The target is a Nitrosopumilus output domain-containing protein, from the archaeon Nitrosopumilus; the chain shown may be a single domain of it. The site is a largely helical surface where hydrophobic side chains lie among charged and polar ones. The binder is a nanobody (VHH) of 113 residues, numbered sequentially rather than by an antibody scheme.

Target sequence: MSESYDEYRELVAVAVEHALLVMGKLEFHKIQSVLHERYGITTANSLDNPEYLKNILRDYFGNSYQDILDTIYQVIDDKKDVKVIKDFLYVMGT

Starting nanobody: QVQLVESGGGLVQPGRSLRLSCAASGYLFSYAYVAWYRQAPGKQRELVASILSDGSTDYADSVKGRFTISRDNGKNTVYLQMNSLKPEDTAVYYCNVLAGEYWGQGTQVTVSS

This is the structural model for those sequences.
Amino acid sequence: MSESYDEYRELVAVAVEHALLVMGKLEFHKIQSVLHERYGITTANSLDNPEYLKNILRDYFGNSYQDILDTIYQVIDDKKDVKVIKDFLYVMGT
Amino acid sequence: QVQLVESGGGLVQPGRSLRLSCAASGYLFSYAYVAWYRQAPGKQRELVASILSDGSTDYADSVKGRFTISRDNGKNTVYLQMNSLKPEDTAVYYCNVLAGEYWGQGTQVTVSS
Repeated sequence: MSESYDEYRELVAVAVEHALLVMGKLEFHKIQSVLHERYGITTANSLDNPEYLKNILRDYFGNSYQDILDTIYQVIDDKKDVKVIKDFLYVMGT
Repeated sequence: QVQLVESGGGLVQPGRSLRLSCAASGYLFSYAYVAWYRQAPGKQRELVASILSDGSTDYADSVKGRFTISRDNGKNTVYLQMNSLKPEDTAVYYCNVLAGEYWGQGTQVTVSS
């Protein structure tokens, strides 16, 4: 791979973390807690776990889920066409 | 790959100041939540200060009014200005990004007469 999978994992992790912190520090910490308690992961594992992440975020944020997704799209920007990131975003958006 | 390098630690007398730096590599530093932690011998690592991408900050009660965290996104660097240092501030200081995924090697701060 010309870019390592680790770089894409880092990008997606930062995008998710940023989107949650825009919602609030309490929301960010709550989501981290739920991810850990339910699945043993954190937002750093987002690229590998889009279904788990989507389920928690839709349950917690309801109608505001799209705002989180829009922020994730903004941070990812020109990498949205990279295959592994595109697959992640597809799961998140469906 | 994100790499973090802490610097600025040293031995100082009580009441003096130090400025720590956390230099990061990586193309998304400007969006990152960055935190300083410290760990004294025999104690758990504790959060000291944090800064969001928008510049908003938070501090542990033990350092409020004495420590200031700031960021320079143009240099991919976060700073911790530590004023009025006390012996209780003696610890290894670590910076951290991505919810604990990436840590630096740490920089030793020793406050002693």

At the start, the binder's CDR1 loop lies against target Leu11, Val14 and His18, its CDR2 reaches His18 and Leu21, and its CDR3 meets the stretch from Glu10 to Glu17. Every structure and binding effect described here is computed, not measured. Each step alters the baseline, the best design up to that point, and is compared with it. Substitutions always refer to the binder.

## Step 1: p.Tyr31His

Binder Tyr31, in CDR1, rests against target His18 and Val75. In simulations of the complex, the p.Tyr31His variant is predicted to bind less favorably than the baseline. It cannot be placed reliably on the target. Histidine keeps a ring, but a smaller, more polar one that may cover this patch poorly.

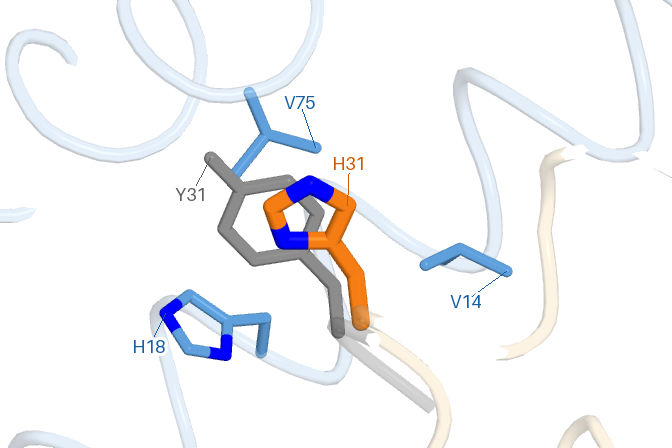
The p.Tyr31His substitution beside target Val14, His18 and Val75, with the old side chain gray, the new one orange and target residues blue. Dashes in these pictures mark polar contacts in a single prediction; the description keeps to bonds found in a majority of the models.

## Step 2: p.Ala99Ser

Binder Ala99, in CDR3, hydrogen-bonds to target Glu17 through its backbone. With p.Ala99Ser, predicted binding suffers. No dependable binding arrangement emerges. Serine adds only a hydroxyl and could in principle keep the backbone bond, so the contacts leave this loss unexplained.

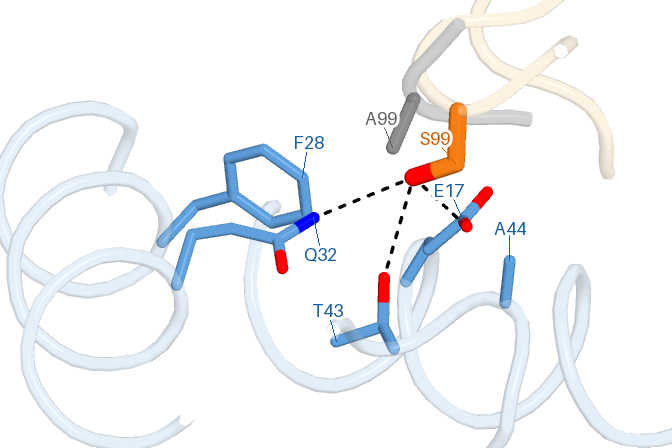
Position 99 with p.Ala99Ser, near target Glu17, Phe28 and Gln32.

## Step 3: p.Leu98Asn

Binder Leu98, in CDR3, lies against target Glu10, Ala13 and Val14. After p.Leu98Asn, the binder is predicted to hold the target more loosely than the baseline does. Its position becomes uncertain. Asparagine is close to leucine in size, but its amide is probably a poor partner for the methyl groups of alanine and valine.

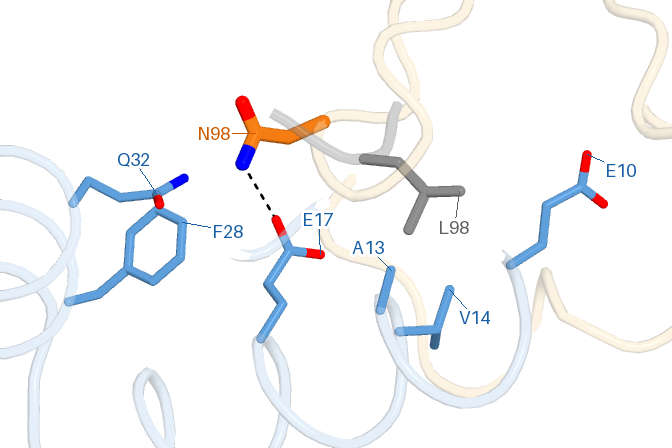
The p.Leu98Asn substitution with target Glu10, Ala13, Val14 and Glu17.

## Step 4: p.Tyr33Leu

Binder Tyr33, in CDR1, contacts target Glu17 and Leu21. The p.Tyr33Leu variant is expected to bind less favorably than the baseline and has no well-defined placement. Leucine remains hydrophobic, so the missing feature may be the reach or flat face of the aromatic ring.

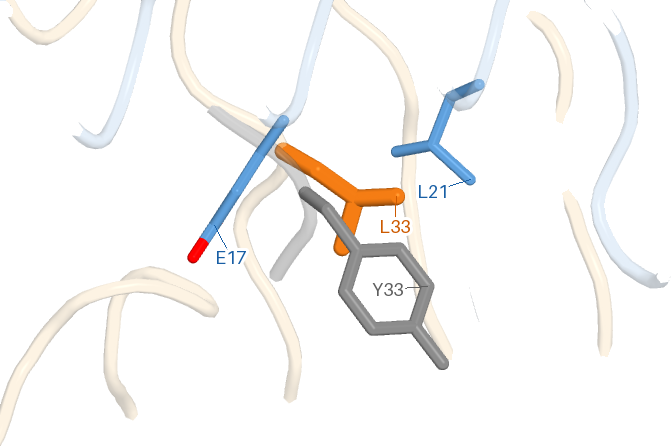
Target Glu17 and Leu21 next to p.Tyr33Leu.

## Step 5: p.Tyr31Met

Methionine replaces the binder's CDR1 tyrosine that touches target His18 and Val75. Computed binding suffers with p.Tyr31Met, and the complex is too uncertain to assign contacts. A flexible hydrophobic chain apparently cannot stand in for a rigid ring here.

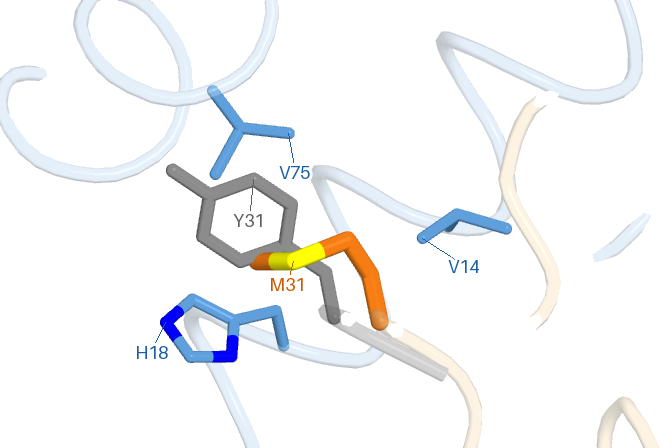
The p.Tyr31Met substitution facing target Val14, His18 and Val75.

## Step 6: p.Thr57Gln

Binder Thr57, in CDR2, has no persistent contact with the target. After p.Thr57Gln, the binder is expected to hold on about as tightly as the baseline does. Glutamine finds no lasting partner either, which probably explains the indifference. The baseline keeps threonine.

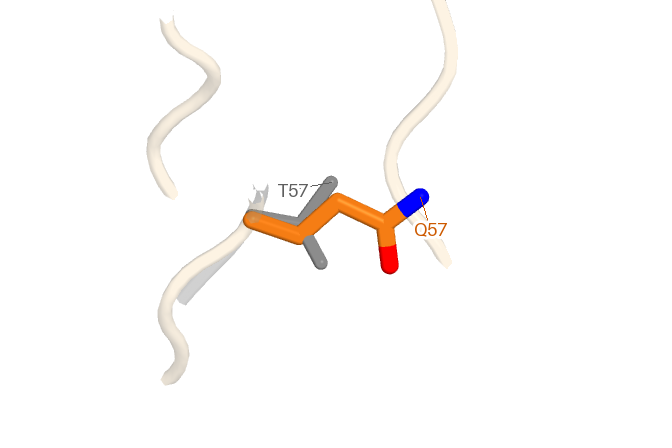
The p.Thr57Gln substitution, with no target residue near enough to draw.

## Step 7: p.Leu98Glu/p.Ala99Gly

Binder Leu98 contacts target Glu10, Ala13 and Val14, while its neighbor Ala99 makes the backbone bond to Glu17. In simulations, the double variant is predicted to bind less favorably than the baseline. It settles into no reliable position. Glutamate brings negative charge to a partly hydrophobic, partly acidic surface, and glycine may loosen the loop; either could be responsible.

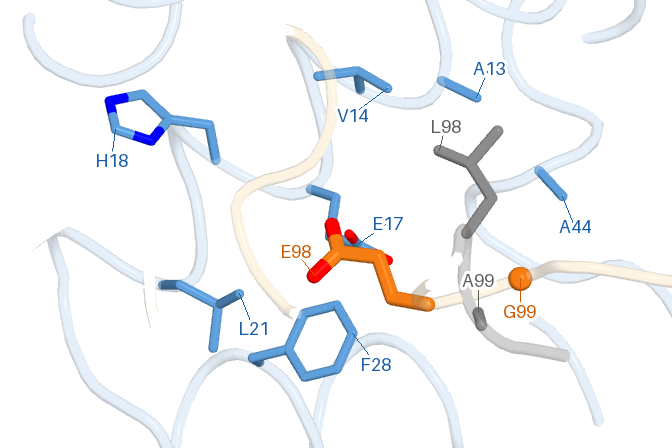
The p.Leu98Glu/p.Ala99Gly variant overlaid on the baseline's pose, near target Ala13, Val14 and Glu17.

## Step 8: p.Tyr31Thr

Here threonine takes the place of binder Tyr31 against target His18 and Val75. Predicted binding suffers with p.Tyr31Thr, and the binder's placement is unresolved. Threonine retains a hydroxyl, but is probably too short to span the surface the ring covers.

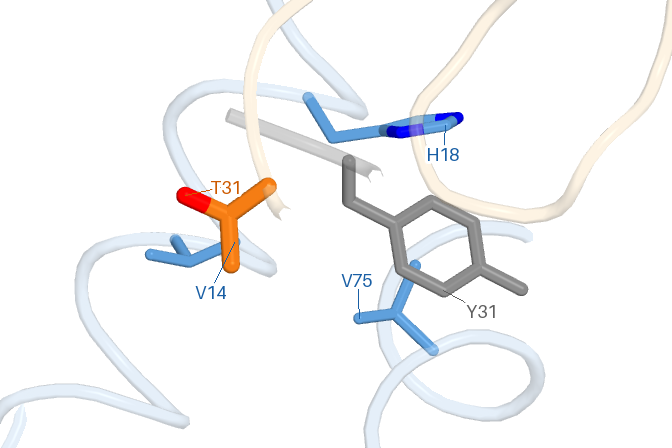
Position 31 with p.Tyr31Thr, beside target Val14, His18 and Val75.

## Step 9: p.Tyr27Asp

Binder Tyr27, in CDR1, hydrogen-bonds to the backbone of target Glu7 and leans on Leu11. After p.Tyr27Asp, the modelled hold on the target is looser than the baseline's. No trustworthy complex results. Aspartate likely gives up the hydrophobic contact while bringing a negative charge toward Glu7.

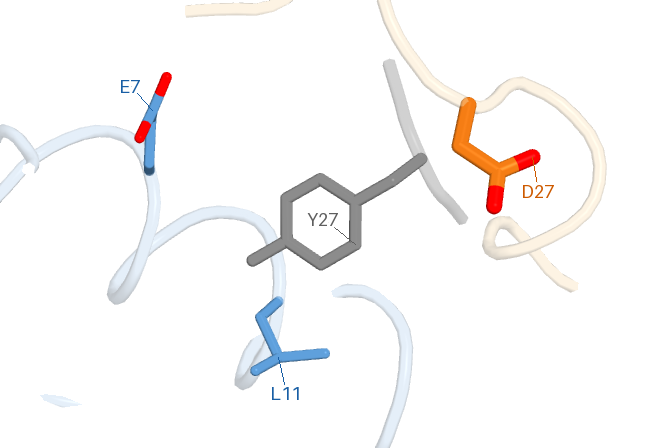
The p.Tyr27Asp variant overlaid on the baseline's pose, with target Glu7 and Leu11.

## Step 10: p.Ala32Leu

Binder Ala32, in CDR1, only grazes target Val14. In simulations of the complex, the p.Ala32Leu variant is predicted to bind far more favorably than the baseline. Leu32 now sits firmly against Val14, and the binder's framework Gln1 gains contact with target Glu10. The larger side chain probably fills space that alanine leaves empty, shielding hydrophobic surface from water. This variant becomes the baseline.

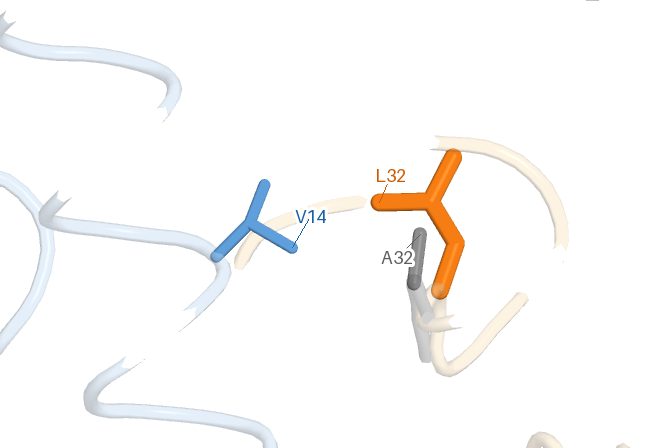
The p.Ala32Leu substitution next to target Val14.

## Step 11: p.Tyr31Ile/p.Tyr102Trp

In the new baseline, binder Tyr31 touches target Val14, His18 and Val75. Binder Tyr102, in CDR3, lies against target Glu10 and hydrogen-bonds to it. With both substitutions, predicted binding suffers greatly. The variant has no clear seat on the target. Isoleucine removes a ring, and tryptophan trades a hydroxyl for extra bulk, but their effects cannot be separated.

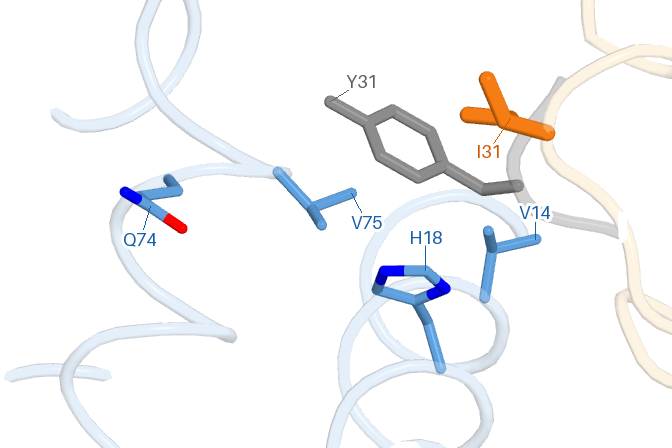
The p.Tyr31Ile substitution among target Val14, His18, Gln74 and Val75.

## Step 12: p.Tyr31Arg/p.Leu98Ala

Binder Tyr31 covers target Val14, His18 and Val75, and binder Leu98 now meets Ala13, Val14 and Glu17. After this pair of substitutions, the binder is predicted to hold on much more loosely than the baseline does. Its contacts cannot be established. Both changes plausibly weaken the cover over Val14, one by introducing charge and the other by shortening a side chain.

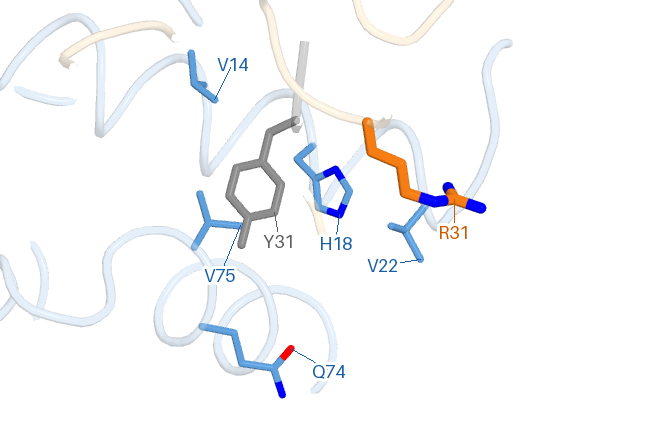
The p.Tyr31Arg substitution near target Val14, His18 and Val75.

## Step 13: p.Ser56Asp/p.Ala99Ser

Binder Ser56, in CDR2, has no lasting target contact, and Ala99 now just brushes target Glu17, Phe28 and Gln32. The double variant is computed to bind more favorably than the baseline. Asp56 forms a salt bridge with target Lys25, while Ser99 hydrogen-bonds to Glu17 and Gln32.

Both are sensible polar pairings, but neither can take sole credit. Recall that p.Ala99Ser alone is predicted to be unfavorable in the starting design: Leu32 may position the loop differently, or Asp56 may outweigh a cost of serine. Both substitutions join Leu32 in the baseline.

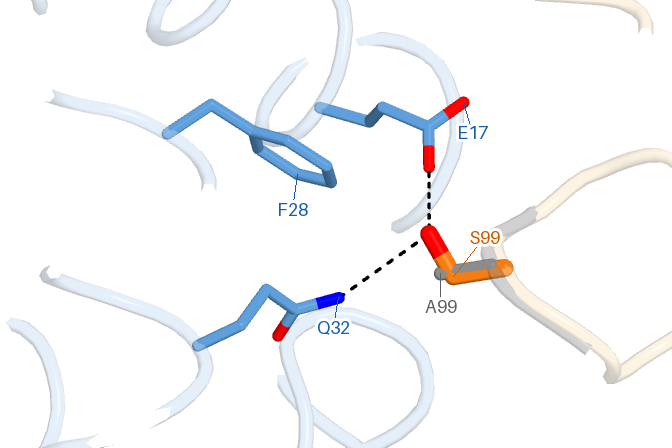
The p.Ala99Ser substitution with target Glu17, Phe28 and Gln32.

## Step 14: p.Asp58Gln/p.Leu98Phe

In this baseline, binder Asp58 in CDR2 also forms a salt bridge with target Lys25, and Leu98 rests on Ala13 and Val14. Computed binding suffers severely with the two substitutions. No convincing placement remains. Neutral glutamine cannot make the salt bridge, and phenylalanine may crowd the helix surface; either or both could account for the loss.

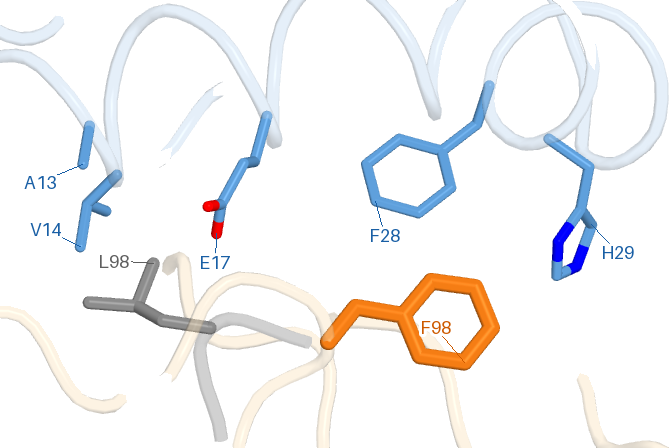
The p.Leu98Phe substitution near target Ala13, Val14, Glu17 and Phe28.

## Step 15: p.Tyr31Val

Binder Tyr31 currently contacts target His18 and Val75. After p.Tyr31Val, the predicted hold is far looser than the baseline's. Val31 still touches His18 but no longer reaches Val75, suggesting that a short branched side chain cannot bridge the two.

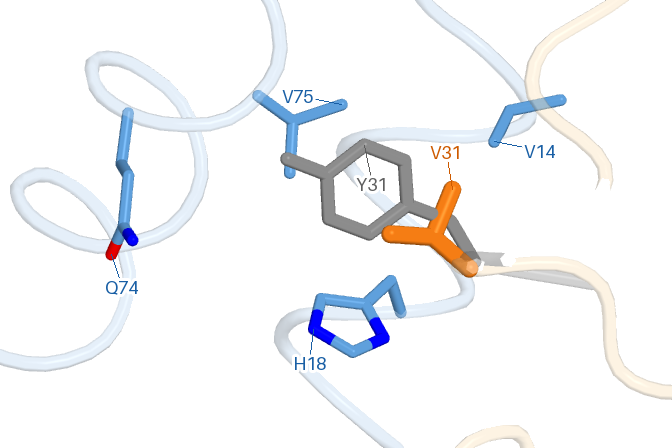
Position 31 with p.Tyr31Val, beside target Val14, His18 and Val75.

## Step 16: p.Tyr33Ala

Binder Tyr33 lies against target Leu21. The p.Tyr33Ala variant is predicted to bind less favorably than the baseline. Ala33 makes only glancing contact with Glu17 and Leu21, and CDR3 changes partners. Binder Leu98 leaves target Ala13 and Val14 for Phe28, and Tyr102 loses its hydrogen bond to Glu10. Binder Ser99 gains a backbone hydrogen bond to Glu17 and a hydrogen bond to Thr43, evidently without making up the loss. The ring may therefore help position CDR3 as well as cover Leu21.

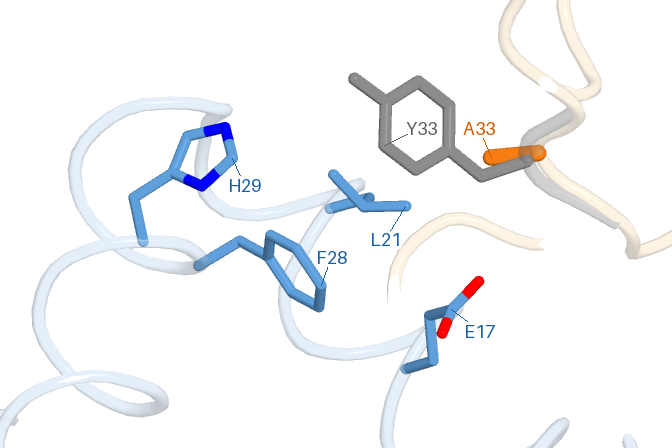
The p.Tyr33Ala substitution with target Glu17, Leu21, Phe28 and His29.

## Step 17: p.Tyr31Leu

Leucine replaces binder Tyr31, the partner of target His18 and Val75. Predicted binding suffers with p.Tyr31Leu. Leu31 touches Val14 and Val75 but misses His18, and neighboring binder Leu32 loses its contact with Val14. Where valine keeps only the His18 end of tyrosine's footprint, leucine keeps the other, and seems to disturb its neighbor too.

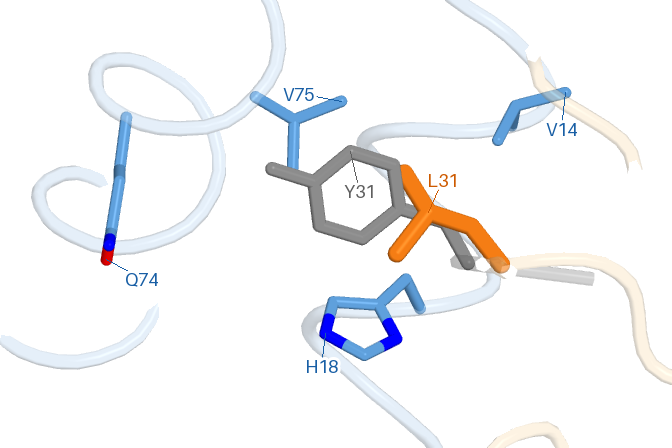
The p.Tyr31Leu substitution facing target Val14, His18 and Val75.

## Step 18: p.Tyr31His/p.Thr57Leu

Binder Tyr31 spans target His18 and Val75, while Thr57 lightly touches Lys25. After both substitutions, the binder is expected to hold on far more loosely than the baseline does. Its orientation is uncertain. Histidine is a likely contributor, given its effect alone in step 1, although leucine at 57 is not tested separately.

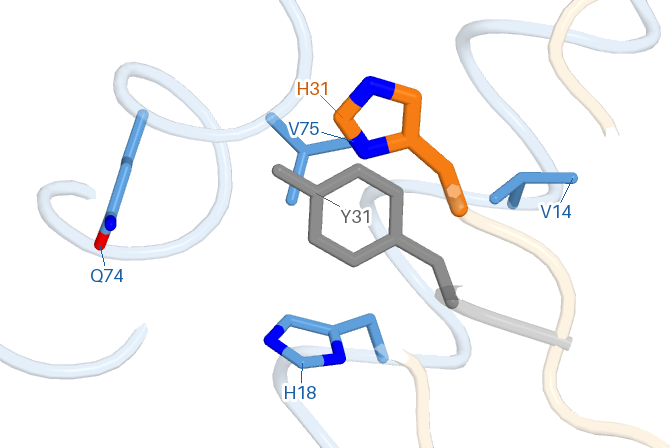
The p.Tyr31His substitution among target Val14, His18, Gln74 and Val75.

## Step 19: p.Tyr33Ser

Serine replaces binder Tyr33, which rests on target Leu21. In simulations, the p.Tyr33Ser variant is predicted to bind far less favorably than the baseline, with no dependable arrangement on the target. Like leucine and alanine, serine lacks the ring. Its polarity beside Leu21 may explain why it fares worse than alanine.

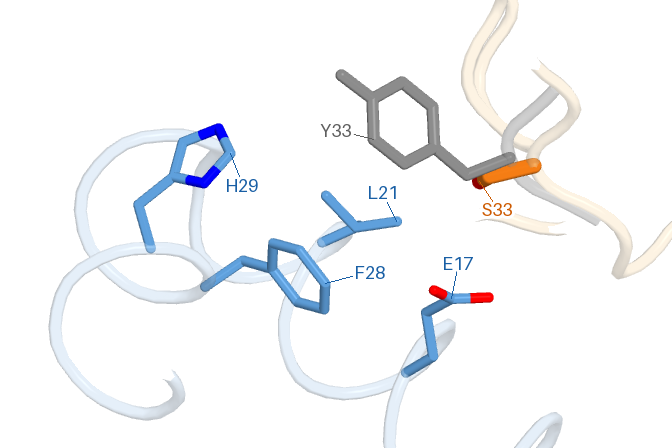
Position 33 with p.Tyr33Ser, near target Glu17, Leu21 and Phe28.

## What the target wants from a binder

The best design is the step 13 variant, p.Ala32Leu/p.Ser56Asp/p.Ala99Ser. It is predicted to bind far better than the starting nanobody, although confidence in its modelled interface is only moderate.

Final sequence: QVQLVESGGGLVQPGRSLRLSCAASGYLFSYLYVAWYRQAPGKQRELVASILSDGDTDYADSVKGRFTISRDNGKNTVYLQMNSLKPEDTAVYYCNVLSGEYWGQGTQVTVSS

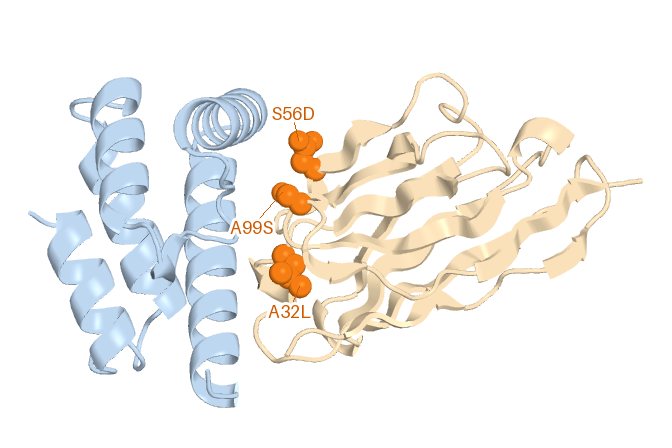
The whole final complex, with the target pale blue, the binder pale orange and the side chains that differ from the start as orange spheres.

The predictions favor a hydrophobic center around target Val14, covered by binder leucines 28, 32 and 98. Enlarging position 32 from alanine to leucine is the one gain traceable to a single substitution. Beside this center, they favor tyrosine at binder position 31, spanning target His18 and Val75, and at 33, against Leu21. No replacement tried at either position matches it.

Around the edge, the favored design pairs polar groups. Binder Asp56 and Asp58 meet target Lys25, binder Glu101 meets Arg9, and binder Tyr102 and the backbone of Val2 hydrogen-bond to Glu10. Binder Ser99 bonds to target Glu17 and Gln32, but is supported only in combination with Leu32 and Asp56.

The predictions argue against removing the tyrosine at 31 or 33, making position 98 polar, and putting aspartate at 27 near target Glu7. More tentatively, since these changes come only in pairs, they discourage resizing Leu98, neutralizing Asp58 and replacing Tyr102.